Researcher: The target is a YCII-related domain-containing protein from Actinomycetes: MQYSLLLHAPEPGDADVSPEQMASFQTAFDLYAKSLESAGVLVAVDILQPSSASTTVTLRDGNPRVQDGPFAASREQLAGSFVVDVPDLDAAIAWAEKNPGAQYGVIEIRPSAIVYRGGEWITTR

The starting binder is a nanobody: QVQLVESGGGLVQAGGSLRLSCAASGFTISGNVLAWYRQAPGKEREWVAAINEMFGMIKYADSVKGRFTISRDNAKNTVYLQMNSLKPEDTAVYYCYVHSGRDYWGQGTQVTVSA

A model of the two together, with the target as the first chain:
Amino acid sequence: MQYSLLLHAPEPGDADVSPEQMASFQTAFDLYAKSLESAGVLVAVDILQPSSASTTVTLRDGNPRVQDGPFAASREQLAGSFVVDVPDLDAAIAWAEKNPGAQYGVIEIRPSAIVYRGGEWITTR
Amino acid sequence: QVQLVESGGGLVQAGGSLRLSCAASGFTISGNVLAWYRQAPGKEREWVAAINEMFGMIKYADSVKGRFTISRDNAKNTVYLQMNSLKPEDTAVYYCYVHSGRDYWGQGTQVTVSA
Repeated sequence: MQYSLLLHAPEPGDADVSPEQMASFQTAFDLYAKSLESAGVLVAVDILQPSSASTTVTLRDGNPRVQDGPFAASREQLAGSFVVDVPDLDAAIAWAEKNPGAQYGVIEIRPSAIVYRGGEWITTR
Repeated sequence: QVQLVESGGGLVQAGGSLRLSCAASGFTISGNVLAWYRQAPGKEREWVAAINEMFGMIKYADSVKGRFTISRDNAKNTVYLQMNSLKPEDTAVYYCYVHSGRDYWGQGTQVTVSA
């Protein structure tokens, strides 16, 4: 069963972040990704740029709108995703608890319904 | 053989500009923490600018904001520090720093700003 572990977290904004703090975060997420890979459950990792780099697009009644910024102004923003292939939800919860983001943000666990790969739609059941 | 080699230091008059380069070999800088530190005589080493590529973050120490710009060229595996409006207080040895699983430091390049 494929699950997306979606990290939602507050963003630092103007707060000072030293290179040592940056290195600590990078090391924690690197070790986490490597542990998923070593366990054979890692499908993909995608860590996103800050929400200030977002662009939103809608097409309503043939009218396109392209806007800078995230869909919703919020304290917590989608910061990244970790896609895993594990037997069940209990296994997904166990991995979510180990995600460094669980300590300061929220890991939303969502099972995949279907995946598009190599020109085909593939069920993850 | 992992190396970071700084260049571009020298003597410059106050108000002048310098561009430091840090060429990395033996590993790639892409996806890592990149920073410049400096150490003035008799003082502790302090960071002045940093990039965290994993989180899309660029930060500067208050003392250099608006005057210094950190950048990188991943194709050339090189980190840069553009230093403008230099002051005598900026006189220091400047060190390139990369965190890639562990900490890597360059040998340093001297920057001297004369009044």

Where do they meet?

Modeller: Mainly along a target helix bearing Pro19, Met22, Ala23, Phe25, Gln26 and Phe29, plus the preceding loop and Ile47 on a strand. All structures and outcomes here are computed, so real binding may differ. Numbering is sequential along each chain and follows no antibody scheme.

Researcher: Is the nanobody a worse binder after p.Ala50Val, in CDR2?

Modeller: Yes, it is predicted to bind worse. Valine meets target Pro19 and Met22 just as alanine does, so the contacts don't explain it; space may be tight.

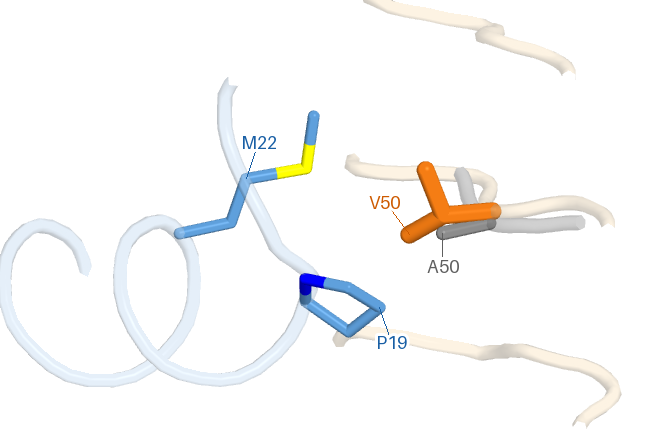
p.Ala50Val beside target Pro19 and Met22, with the old side chain gray, the new orange and target residues blue. Dashes in these pictures mark polar contacts in a single prediction; the text counts only contacts that most of the models share.

Researcher: Which way does p.Phe55Tyr, in CDR2, shift affinity?

Modeller: Downward, by prediction. The ring keeps target Phe29 and Ile47 but loses Phe25. A hydroxyl may suit this hydrophobic patch poorly.

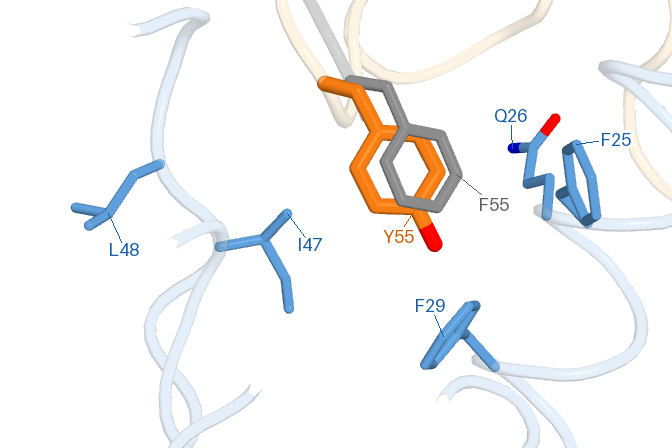
p.Phe55Tyr with target Phe25, Phe29 and Ile47.

Researcher: What comes of p.Ala50Arg?

Modeller: Decline, predicted to be steep. No reliable pose emerges. Alanine lies against target Pro19 and Met22, where a long, charged chain probably cannot fit.

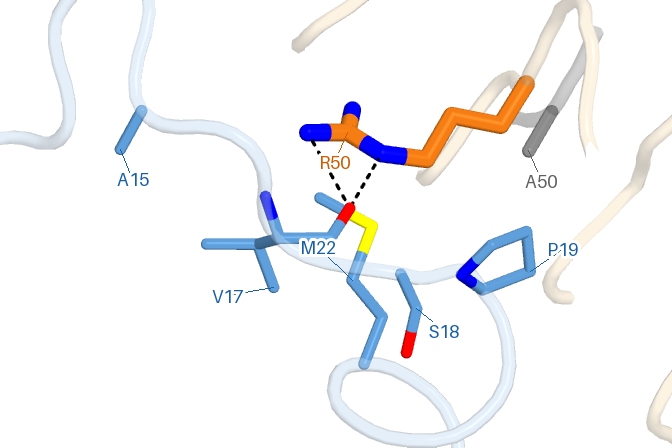
p.Ala50Arg with target Val17, Pro19 and Met22.

Researcher: What happens to affinity with p.Gly31Gln + p.Ala35Phe, in CDR1?

Modeller: Predicted affinity falls sharply, and the binder's placement becomes uncertain. Beforehand, its Gly31 backbone hydrogen-bonds to target Gln26, and its Ala35 touches target Pro19. Crowding is plausible, but neither mutation can be singled out.

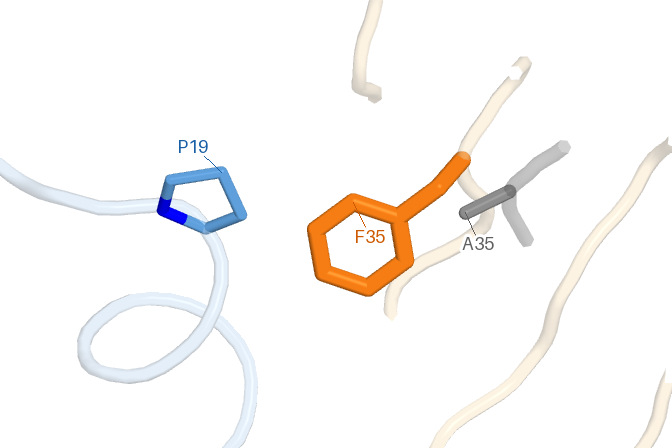
p.Ala35Phe with target Pro19.

Researcher: Would p.Asn32Trp, in CDR1, compromise the hold?

Modeller: Yes, the modelled hold weakens. Either residue only grazes target Gln26, so the large ring apparently adds little. Binder Val33 gains target Ala23, while binder Met57 loses target Val17.

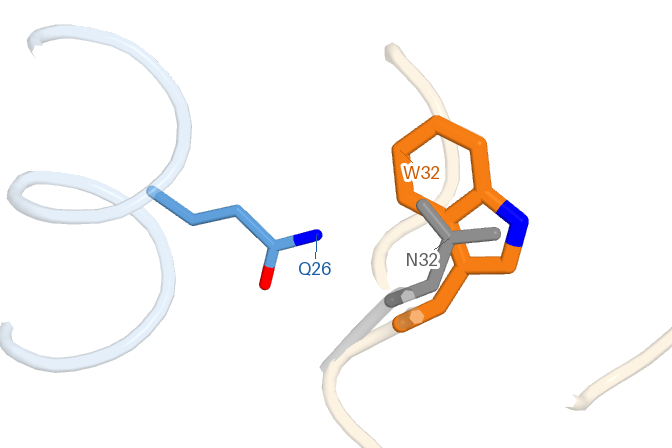
p.Asn32Trp with target Gln26.

Researcher: Does p.Asn52Tyr, in CDR2, do anything to binding?

Modeller: Yes, it strengthens predicted binding and becomes the running best. Asparagine touches only target Met22; tyrosine also reaches Phe25 and Gln26. Covering more helix with a ring may outweigh losses elsewhere, including binder Gly31's hydrogen bond.

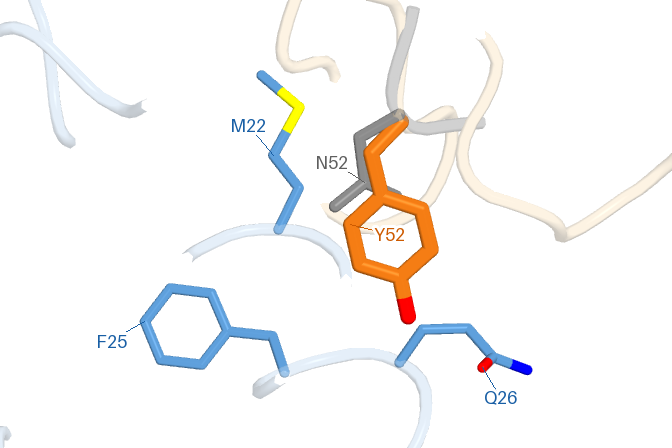
p.Asn52Tyr with target Met22, Phe25 and Gln26.

Researcher: Is the binder worse than the running best after p.Ile51Leu, in CDR2?

Modeller: No, predicted binding is about the same, and the mutation is not kept. Isoleucine merely brushes target Met22, and leucine makes no lasting contact. Gains and losses nearby seem to cancel.

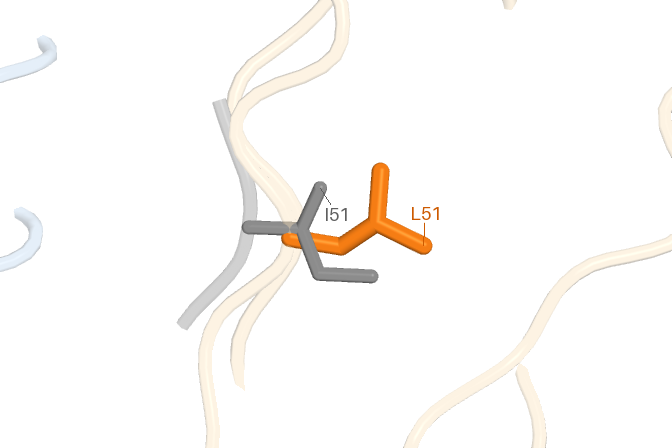
p.Ile51Leu, with no target residue close enough to draw.

Researcher: In which direction does p.Tyr52Glu move affinity?

Modeller: Far downward, by prediction. Glutamate keeps target Met22 and hydrogen-bonds to Gln26, but loses Phe25. A charge probably substitutes badly for a ring on this largely nonpolar surface.

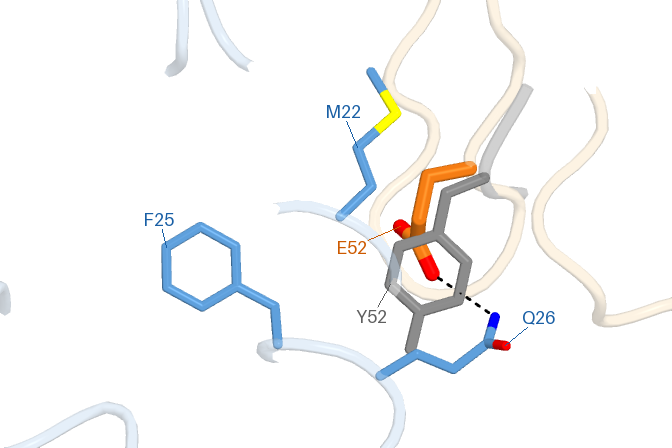
p.Tyr52Glu with target Met22, Phe25 and Gln26.

Researcher: Give me a verdict on p.His99Asn + p.Ser100Asp, in CDR3.

Modeller: Improvement, as modelled, so both join the running best. Binder position 99 keeps target Ala23 and trades histidine's hydrogen bonds to Gln26 and Thr27 for one from its backbone to Gln26. Position 100 skims target Gln26 either way. The contacts give no clear cause, and credit belongs to the pair.

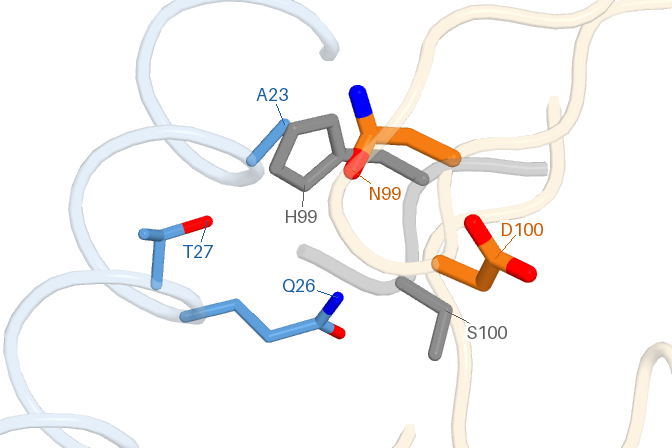
p.His99Asn + p.Ser100Asp with target Ala23, Gln26 and Thr27.

Researcher: What happens when p.Ala50Val enters this background?

Modeller: Computed affinity falls steeply. Valine presses on target Pro19, which alanine now hardly reaches, while binder Trp47 and Lys59 lose their links to target Asp14 and Pro12, respectively. The added bulk may lever that loop away.

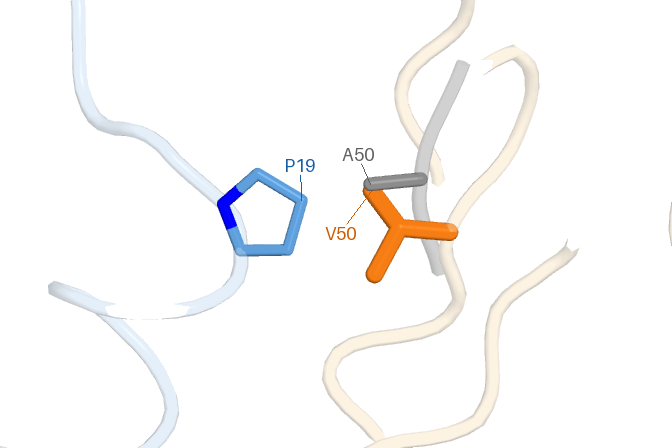
p.Ala50Val with target Pro19.

Researcher: Would p.Met57Trp, in CDR2, compromise the hold?

Modeller: Yes, severely, according to the prediction. Methionine by now rests on target Pro12. Tryptophan instead reaches target Ala15, Val17, Met22 and Phe25 and hydrogen-bonds to Tyr104. However, the pose shifts, and binder Val33, Ala35 and Tyr37 all lose target Pro19, which probably matters more.

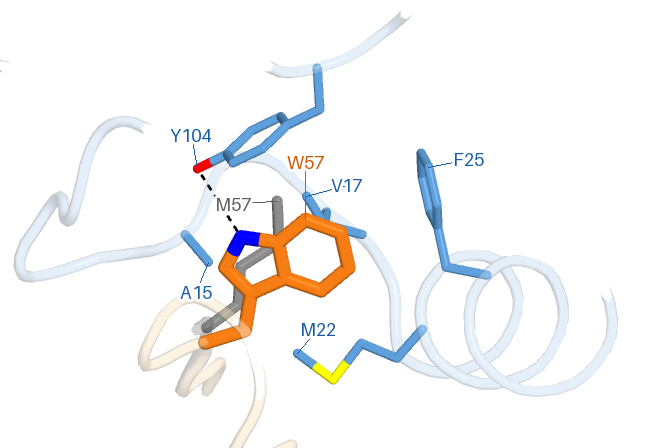
p.Met57Trp with target Val17, Met22, Phe25 and Tyr104, the old binder laid onto the new pose.

Researcher: Does p.Val33Asn, in CDR1, affect binding at all?

Modeller: Yes, it greatly weakens predicted binding, leaving no dependable pose. Valine sits against target Pro19 and Ala23, nonpolar partners that presumably cannot satisfy an amide.

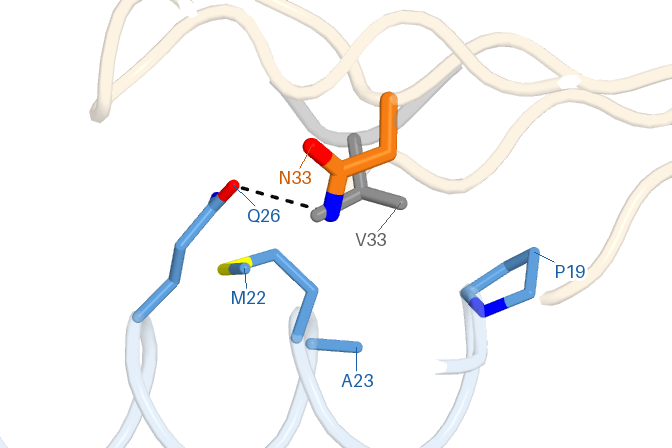
p.Val33Asn with target Pro19, Met22, Ala23 and Gln26.

Researcher: Is the binder worse after p.Tyr97Arg, in CDR3?

Modeller: Yes, it is expected to bind far worse. Tyrosine leans on target Pro19, whereas arginine finds no stable partner. Aromatic rings pair well with proline, which may explain the cost.

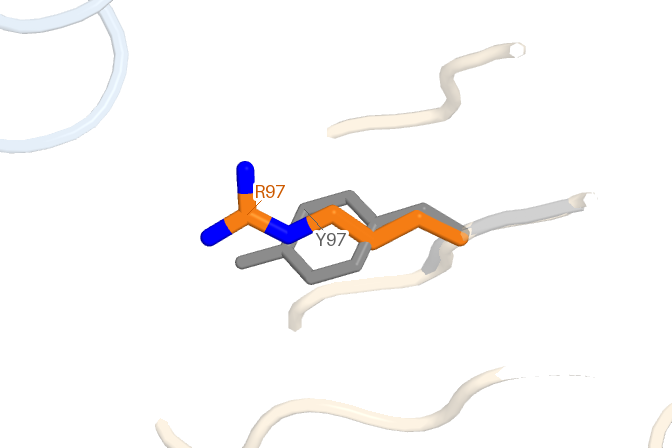
p.Tyr97Arg, the old binder laid onto the new pose, with no target residue close enough to draw.

Researcher: Which way does p.Gly56His, in CDR2, shift affinity?

Modeller: Sharply downward, as computed. Glycine lies just at the edge of target Gln49 and Pro50. Histidine settles against Gln49, but binder Phe55 exchanges target Phe25 for Ile47. The binder's loop may need glycine's flexibility.

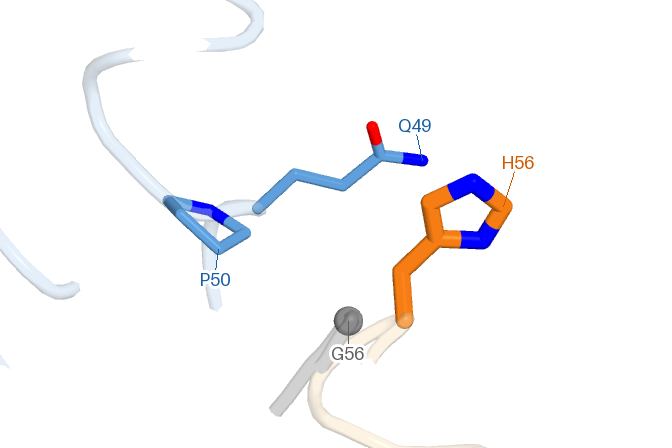
p.Gly56His with target Gln49 and Pro50.

Researcher: How would you sum up p.Met54Tyr, in CDR2?

Modeller: A predicted decline. Tyrosine keeps target Gln26 and Ile47 and adds Phe29. The backbones of binder Val33 and Asn99 lose their hydrogen bonds to target Gln26, while binder Gly31 regains its own. That mixed exchange leaves the cause unclear.

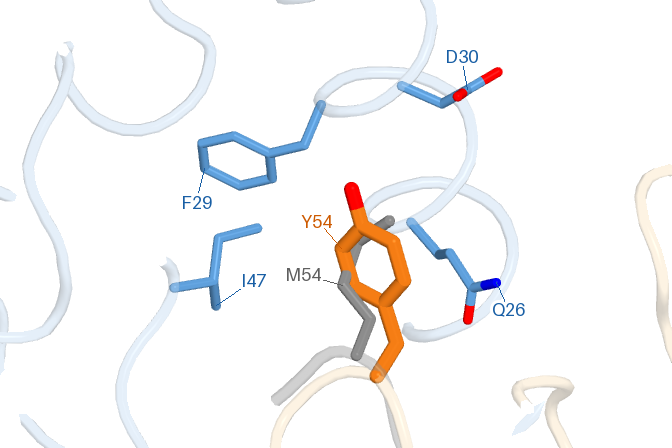
p.Met54Tyr with target Gln26, Phe29, Asp30 and Ile47.

Researcher: What happens to affinity with p.Asn99Leu?

Modeller: It is predicted to fall a long way. Leucine retains target Ala23, but the backbone hydrogen bond to Gln26 goes, and binder Tyr97 loses target Pro19. The bulkier side chain may unsettle CDR3.

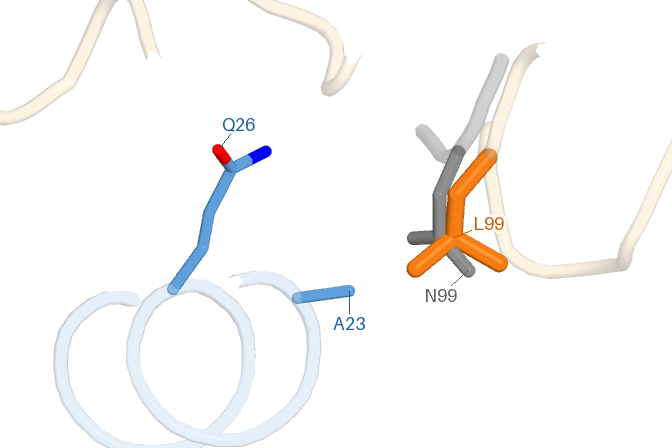
p.Asn99Leu with target Ala23 and Gln26.

Researcher: Would p.Val33Lys + p.Asn99Arg compromise the hold?

Modeller: Yes, the expected hold is much weaker, with no trustworthy pose. Both original residues touch target Ala23, so long positive chains might crowd and repel each other there. This step cannot separate their effects.

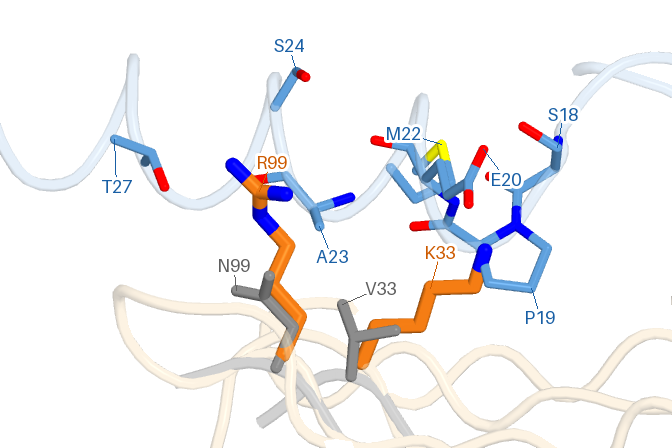
p.Val33Lys + p.Asn99Arg laid onto the earlier design's pose, with target Pro19, Glu20 and Ala23.

Researcher: Does p.Met54Phe do anything to binding?

Modeller: Yes, it strengthens predicted binding and is kept. Phenylalanine adds target Phe29 to methionine's partners, Gln26 and Ile47. Tyrosine makes those same contacts, with the same exchange of backbone hydrogen bonds, so its hydroxyl is the likely liability, perhaps because it is costly to bury.

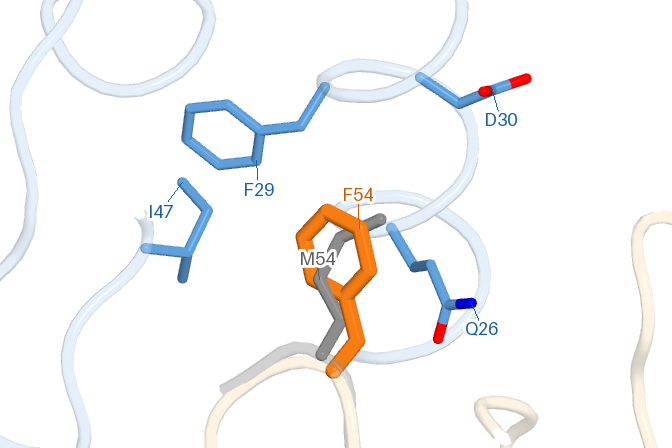
p.Met54Phe with target Gln26, Phe29, Asp30 and Ile47.

Researcher: Which design is best overall?

Modeller: The one carrying p.Asn52Tyr + p.Met54Phe + p.His99Asn + p.Ser100Asp. It has a confidently modelled interface and is predicted to bind far better than the start: QVQLVESGGGLVQAGGSLRLSCAASGFTISGNVLAWYRQAPGKEREWVAAIYEFFGMIKYADSVKGRFTISRDNAKNTVYLQMNSLKPEDTAVYYCYVNDGRDYWGQGTQVTVSA

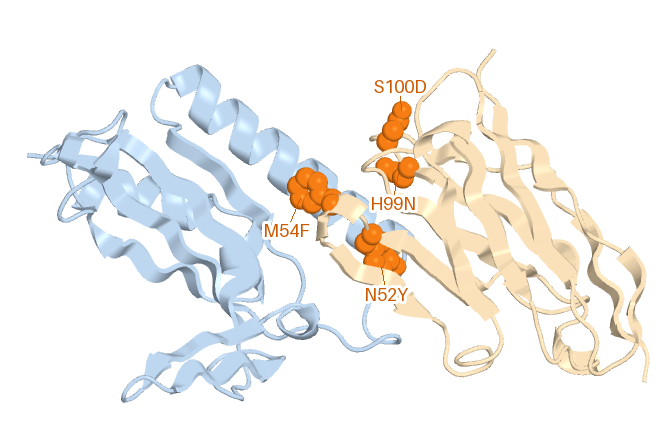
The final complex, target pale blue and binder pale orange, with side chains that differ from the start as orange spheres.

Researcher: What does this target want from a binder?

Modeller: The predictions favor a snug pocket around target Pro19, lined by binder Val33, Ala35, Tyr37, Trp47, Tyr52 and Tyr97. They also favor aromatic CDR2 residues: Tyr52 against target Met22, Phe54 against target Phe29 and Ile47, and Phe55 against target Phe25 and Phe29.

Polar contacts surround this core. Binder Gly31 and Tyr37 hydrogen-bond to target Gln26 and Glu20, respectively, and binder Lys59 and Lys65 form salt bridges with target Asp14, though no step tests those lysines. In CDR3, the compact polar pair Asn99 and Asp100 is favored.

On the binder, the predictions argue against enlarging Ala50 or Gly56, placing tryptophan at 32 or 57, adding ring hydroxyls at 54 or 55, and using asparagine at 33, glutamate at 52, arginine at 97 or leucine at 99. Extra contact appears not to pay when it pulls target Pro19 out of its pocket.